User: What surface does this 63-residue minibinder cover on its target, rubrerythrin from Halobacteriales?

Target: MVTVVEEMDDEGEETEEVSDIDLLNFALTLEHLEAAYYDHFLNEYSESEVERSEPARIFAEPGLQYSTYQKIQEVRDHEEAHVEALTQTIEDLGGDPVEPAEYEFPYETIDEFAELSATVEAVGVSAYAGAAPMIESDAVLEAALSIHSVEARHTAYFRLLNTNTPFPNAFDPARTMEEVLEIASQFIVSE

Starting binder: SKLRTAMMLLMLFIEQIYDEGGSLSAEEKAEAKEKAKEIAKNTDSKKEIREKLKAMLKEILSR

The two are predicted to dock like this:
Amino acid sequence: MVTVVEEMDDEGEETEEVSDIDLLNFALTLEHLEAAYYDHFLNEYSESEVERSEPARIFAEPGLQYSTYQKIQEVRDHEEAHVEALTQTIEDLGGDPVEPAEYEFPYETIDEFAELSATVEAVGVSAYAGAAPMIESDAVLEAALSIHSVEARHTAYFRLLNTNTPFPNAFDPARTMEEVLEIASQFIVSE
Amino acid sequence: SKLRTAMMLLMLFIEQIYDEGGSLSAEEKAEAKEKAKEIAKNTDSKKEIREKLKAMLKEILSR
């Protein structure tokens, strides 16, 4: 017999395992933050302000010109779709989807937003990469991978807006749930 | 608050370092956190806090 493995306390209880519902709610916590993040920006800045900003100048070619605001709207729509899909999946599994928090984001200019966006998306990519080996359902894993790759494209887009190399590494990092939640908690307003 | 903003920006910049193939040891992270608290305490402008945090991290990485 090759395996027994489990590690269990002396009472044999498995209460320390992370369920797919727990992993989905972890991901949903981030997606709520991301959806709010882009929505706050789009409510604060007009299309004219965004398209006059330094980040928007990177796409000066006629076929790409004046597209930055629309791309940010598409990203926000993607994050809302991720929220909806994760919420539904949690409910289908019999879990309770987490609610969004209230957030505060540390940017004061469109340039700072673009810089922060690349980091927020990279953290999201690393969260899915770290969670994926822990997912038990093939269907849940497939859904997580479909979101993970889209957020990697968001990361590359915002890195280009910052005039950075879009894919600096051949392998993106994976973060633990604890590492990600520590980062995300910085954006949550207590009280 | 300026302290909350400094801690948020520190986490942002540490993540950027990691994304670019760098890293900070646990000791370097602890040093950076203490220095960020001092920067927040002694600096009135959030823009200036951002620049001082970047300079501080660059110095740690240059060792």

Reply: It covers a patch of helices and loops where the target's nonpolar Pro106, Leu116, Ile183 and Phe187 lie among charged residues, including Glu112, Glu115 and Arg175. The binder's first helix supplies most contacts, and its third adds salt bridges. All structures and binding changes here are computed, not measured.

User: As a first step, does D19N make the binder stick better?

Reply: No, predicted binding stays roughly where it was. In helix 1, Asp19 only grazes the target, whereas Asn19 rests against target Ala122 and hydrogen-bonds with Asn169 and Arg175. These contacts bring no clear benefit, so the starting design remains the running best.

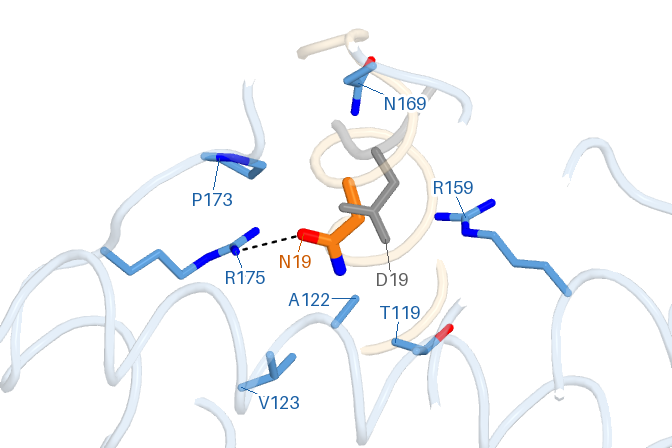
D19N near target Ala122, Asn169 and Arg175, with the old side chain gray, the new one orange and target residues blue. In every panel, a dashed line is a polar contact in that particular model; a bond that most other predictions lack is treated as absent in the text.

User: Up, down or flat: how does R50E affect binding?

Reply: Down, by prediction. Arg50, in helix 3, forms salt bridges with target Glu112 and Glu115 and hydrogen-bonds to the backbone of Pro106. Glutamate would probably be repelled there, though the variant cannot be placed reliably on the target.

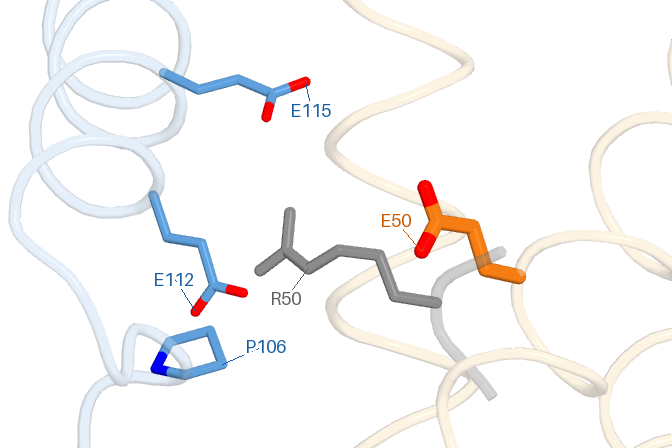
R50E beside target Pro106, Glu112 and Glu115.

User: Could R50Q with K54L weaken the interaction?

Reply: Yes, it is predicted to. Both helix 3 charges that pair with target Glu115 disappear, a plausible cause. The binding position is uncertain, and neither substitution can be blamed alone.

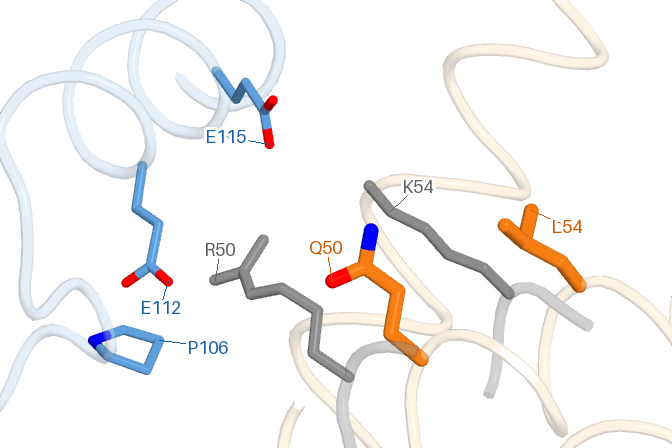
R50Q and K54L beside target Pro106, Glu112 and Glu115.

User: True or false: M11T strengthens binding.

Reply: True, predicted binding improves. Met11, in helix 1, lies against target Glu182 and Ile183, while Thr11 meets Gln186. Binder Glu15 also trades target Thr119 and Val123 for Ile183 and a backbone hydrogen bond with Arg175, so the smaller residue may let the helix settle differently. M11T joins the running best.

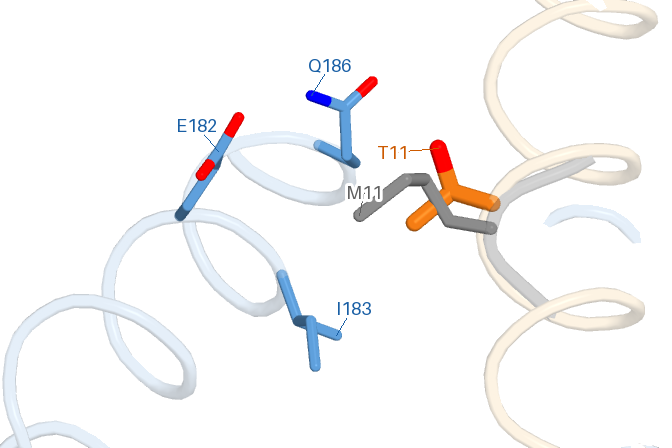
M11T with target Glu182, Ile183 and Gln186.

User: Does adding Y18R make it stick better?

Reply: Yes, it improves modelled binding and is kept. Like tyrosine, arginine at this helix 1 position lies against target Pro173 and Arg175, but it adds a salt bridge to Glu179 and a hydrogen bond to the Ala174 backbone. These apparently outweigh having the positive Arg175 so close.

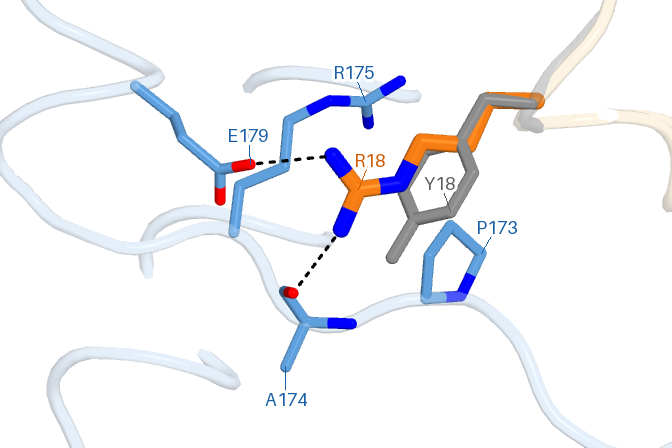
Y18R with target Pro173, Ala174, Arg175 and Glu179.

User: Is binding up, down or flat with R50M?

Reply: Flat, as computed. Methionine gives up arginine's salt bridges and hydrogen bond but nestles against target Glu112 and Leu116, while binder Lys46 pairs with target Glu108. Gains and losses may cancel, and the running best keeps Arg50.

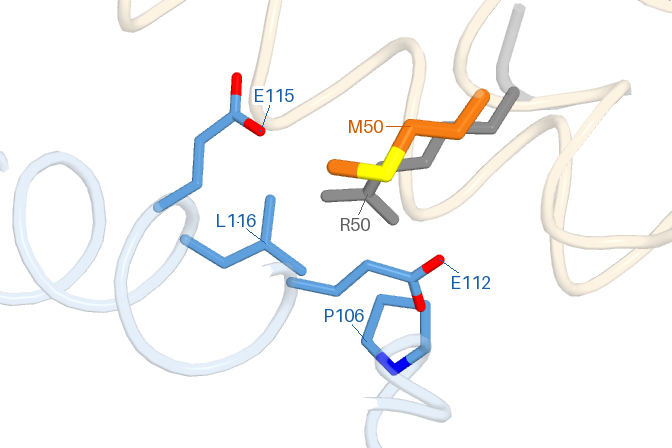
R50M with target Glu112, Glu115 and Leu116.

User: Could E15I weaken the interaction?

Reply: Yes, weaker binding is expected. Glu15, in helix 1, holds target Arg175 through a salt bridge and a backbone hydrogen bond. Isoleucine keeps contact with target Ile183 and adds Thr119 and Val123, which seemingly cannot repay losing those bonds.

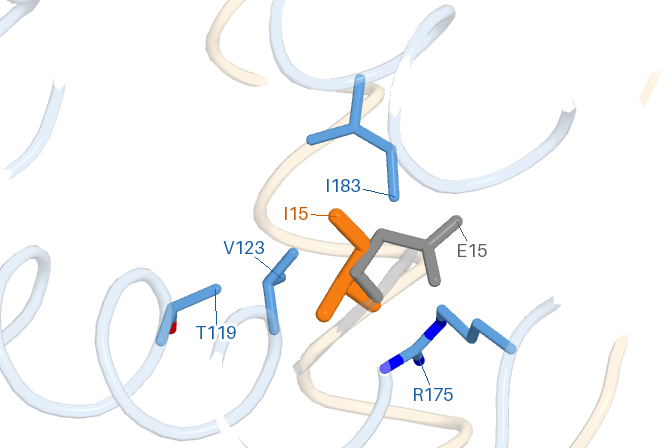
E15I among target Thr119, Val123, Arg175 and Ile183.

User: True or false: E15D with E20L strengthens binding.

Reply: False; predicted binding gets far weaker, with no dependable bound arrangement. Binder Glu20, also in helix 1, only brushes target Asn169, so shortening Glu15 is the likelier cause, but this step cannot separate the two.

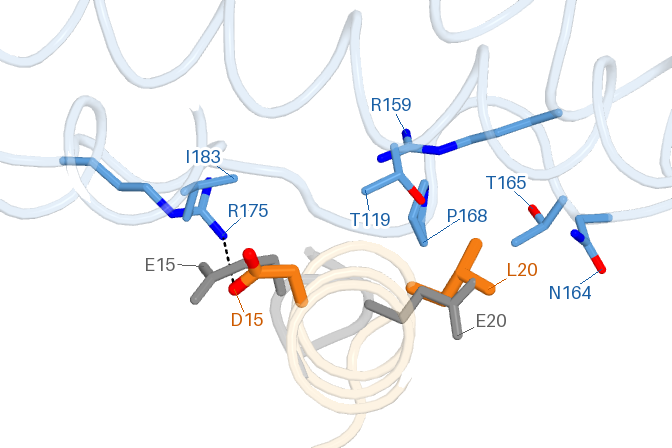
E15D and E20L with target Arg159, Pro168, Arg175 and Ile183.

User: Does E15F make the binder stick better?

Reply: No, it makes modelled binding much worse. Phenylalanine touches target Ile183 but loses glutamate's bonds to Arg175, and binder Arg18 loses its hydrogen bond to target Ala174. A bulky, uncharged ring seems a poor fit here.

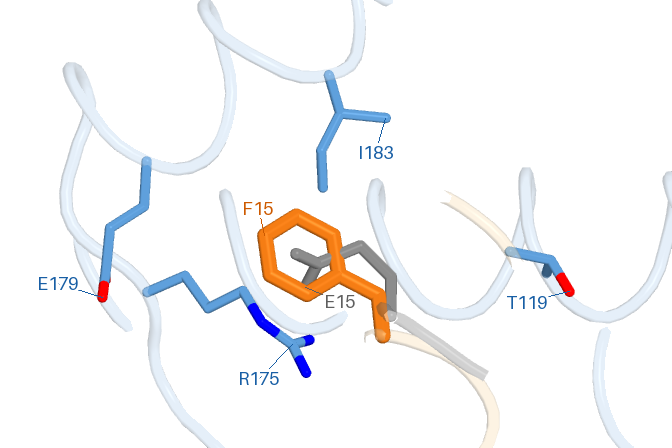
E15F near target Arg175, Glu179 and Ile183.

User: Up, down or flat for R4Q?

Reply: Down, in the prediction. Arg4, early in helix 1, forms a salt bridge with target Glu104 and hydrogen-bonds to the backbones of Gln186 and Ile188. Glutamine makes no lasting contact, probably because it lacks the reach and charge.

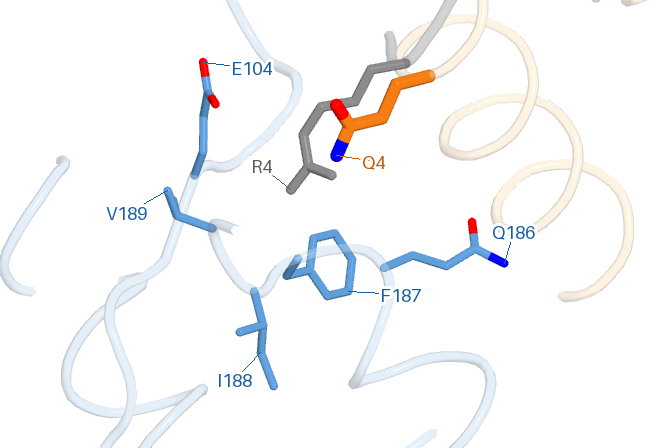
R4Q near target Glu104, Gln186 and Ile188.

User: Could R4L with E15D weaken the interaction?

Reply: Yes, the predicted loss is large. Leucine cannot reproduce Arg4's polar bonds, and aspartate shortens the side chain facing target Arg175. Both may matter, but the complex is too uncertain to show new contacts.

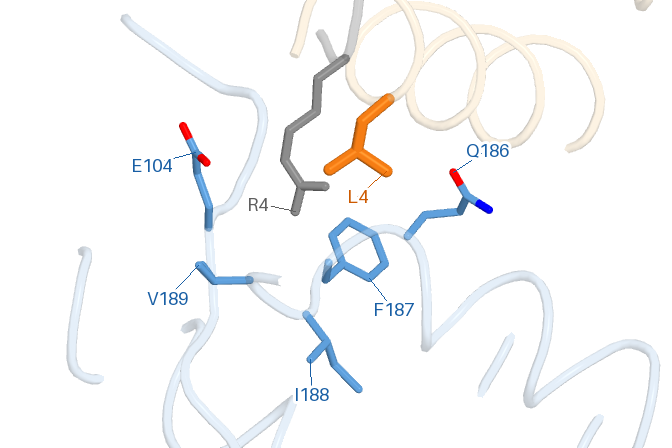
R4L near target Glu104, Gln186 and Ile188.

User: True or false: T11L with R50L strengthens binding.

Reply: False; computed binding gets far weaker. Leu11 keeps threonine's contact with target Gln186 but loses Ile183. Leu50 touches target Glu112 without arginine's polar bonds or the Leu116 contact that methionine makes. Either substitution, or both, could be responsible.

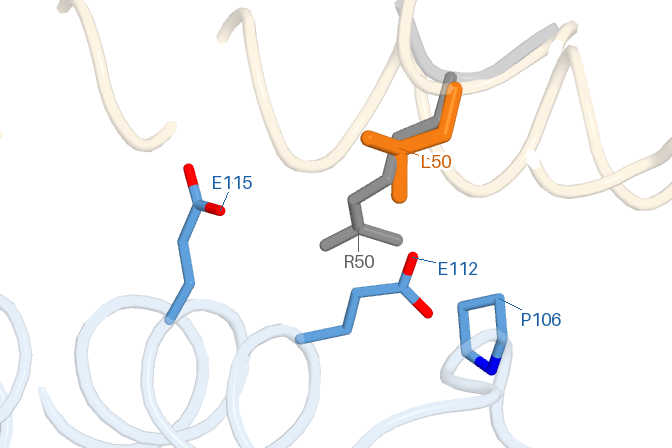
R50L beside target Pro106, Glu112 and Glu115.

User: Does E15D alone make it stick better?

Reply: No, predicted binding is much worse. Aspartate retains the salt bridge to target Arg175 but loses the backbone hydrogen bond and the packing against Arg175 and Ile183. Binder Met8 and Thr11 lose contacts too. Length evidently matters alongside charge, and this substitution could account for both earlier pairs containing it.

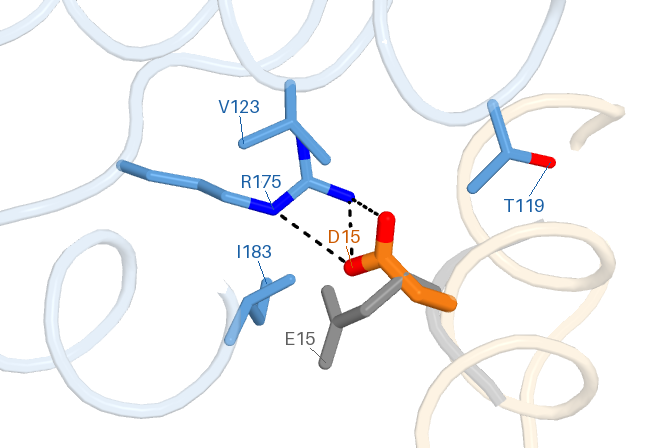
E15D among target Thr119, Val123, Arg175 and Ile183.

User: Up, down or flat: what does F13L with R50M do?

Reply: Up, by a large predicted margin, and both enter the running best. Met50 exchanges arginine's polar bonds for packing against target Glu112, Glu115 and Leu116. Binder Leu9 reaches target Leu116, and binder Gln16 hydrogen-bonds to target Glu115.

Since R50M alone is flat, F13L appears to make the difference, at least alongside methionine. Yet Phe13, in helix 1, only skims target Glu115, and Leu13 has no stable target contact, so the contacts leave the size of the gain unexplained.

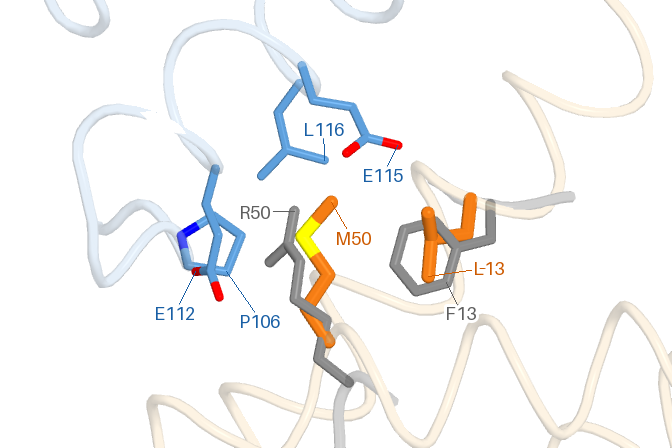
F13L and R50M with target Glu112, Glu115 and Leu116.

User: Could M8W weaken the interaction?

Reply: Yes, it is predicted to weaken it greatly, so Met8 stays. This helix 1 methionine fits against target Glu104, Pro106 and Phe187. Tryptophan loses Glu104, and binder Arg4 loses its hydrogen bonds to the target backbone, suggesting that the large ring displaces its neighbors.

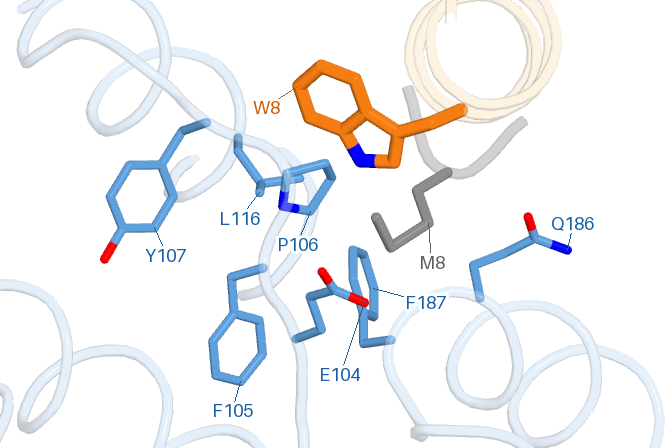
M8W among target Glu104, Pro106 and Phe187.

User: Which design is best overall?

Reply: The one carrying M11T, F13L, Y18R and R50M. It is predicted to bind far better than the start, with a confidently modelled interface.

Final binder: SKLRTAMMLLTLLIEQIRDEGGSLSAEEKAEAKEKAKEIAKNTDSKKEIMEKLKAMLKEILSR

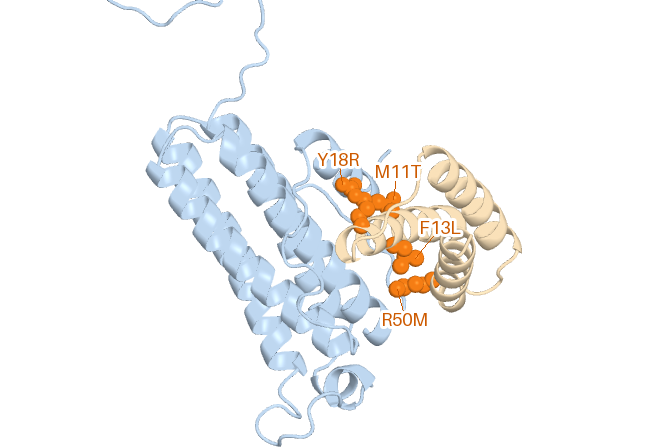
The final complex, with the target pale blue, the binder pale orange and side chains that differ from the start as orange spheres.

User: What does this target want from a binder?

Reply: The predictions favor a first helix with a nonpolar center and charged anchors on either side. Binder Met8, Leu9 and Leu12 cover the patch around target Pro106, Leu116 and Phe187. Binder Arg4 reaches target Glu104, Glu15 holds target Arg175, and Arg18 pairs with target Glu179. Small threonine is preferred to methionine at binder position 11.

In helix 3, binder Lys54 pairs with target Glu115, while position 50 accepts arginine's salt bridges or methionine's packing. The best result combines methionine there with leucine at binder position 13.

The predictions argue against tryptophan at binder position 8, glutamine at 4 and a negative charge at 50. Most consistently, they favor keeping glutamate at 15, where both a shorter acid and nonpolar replacements fare worse.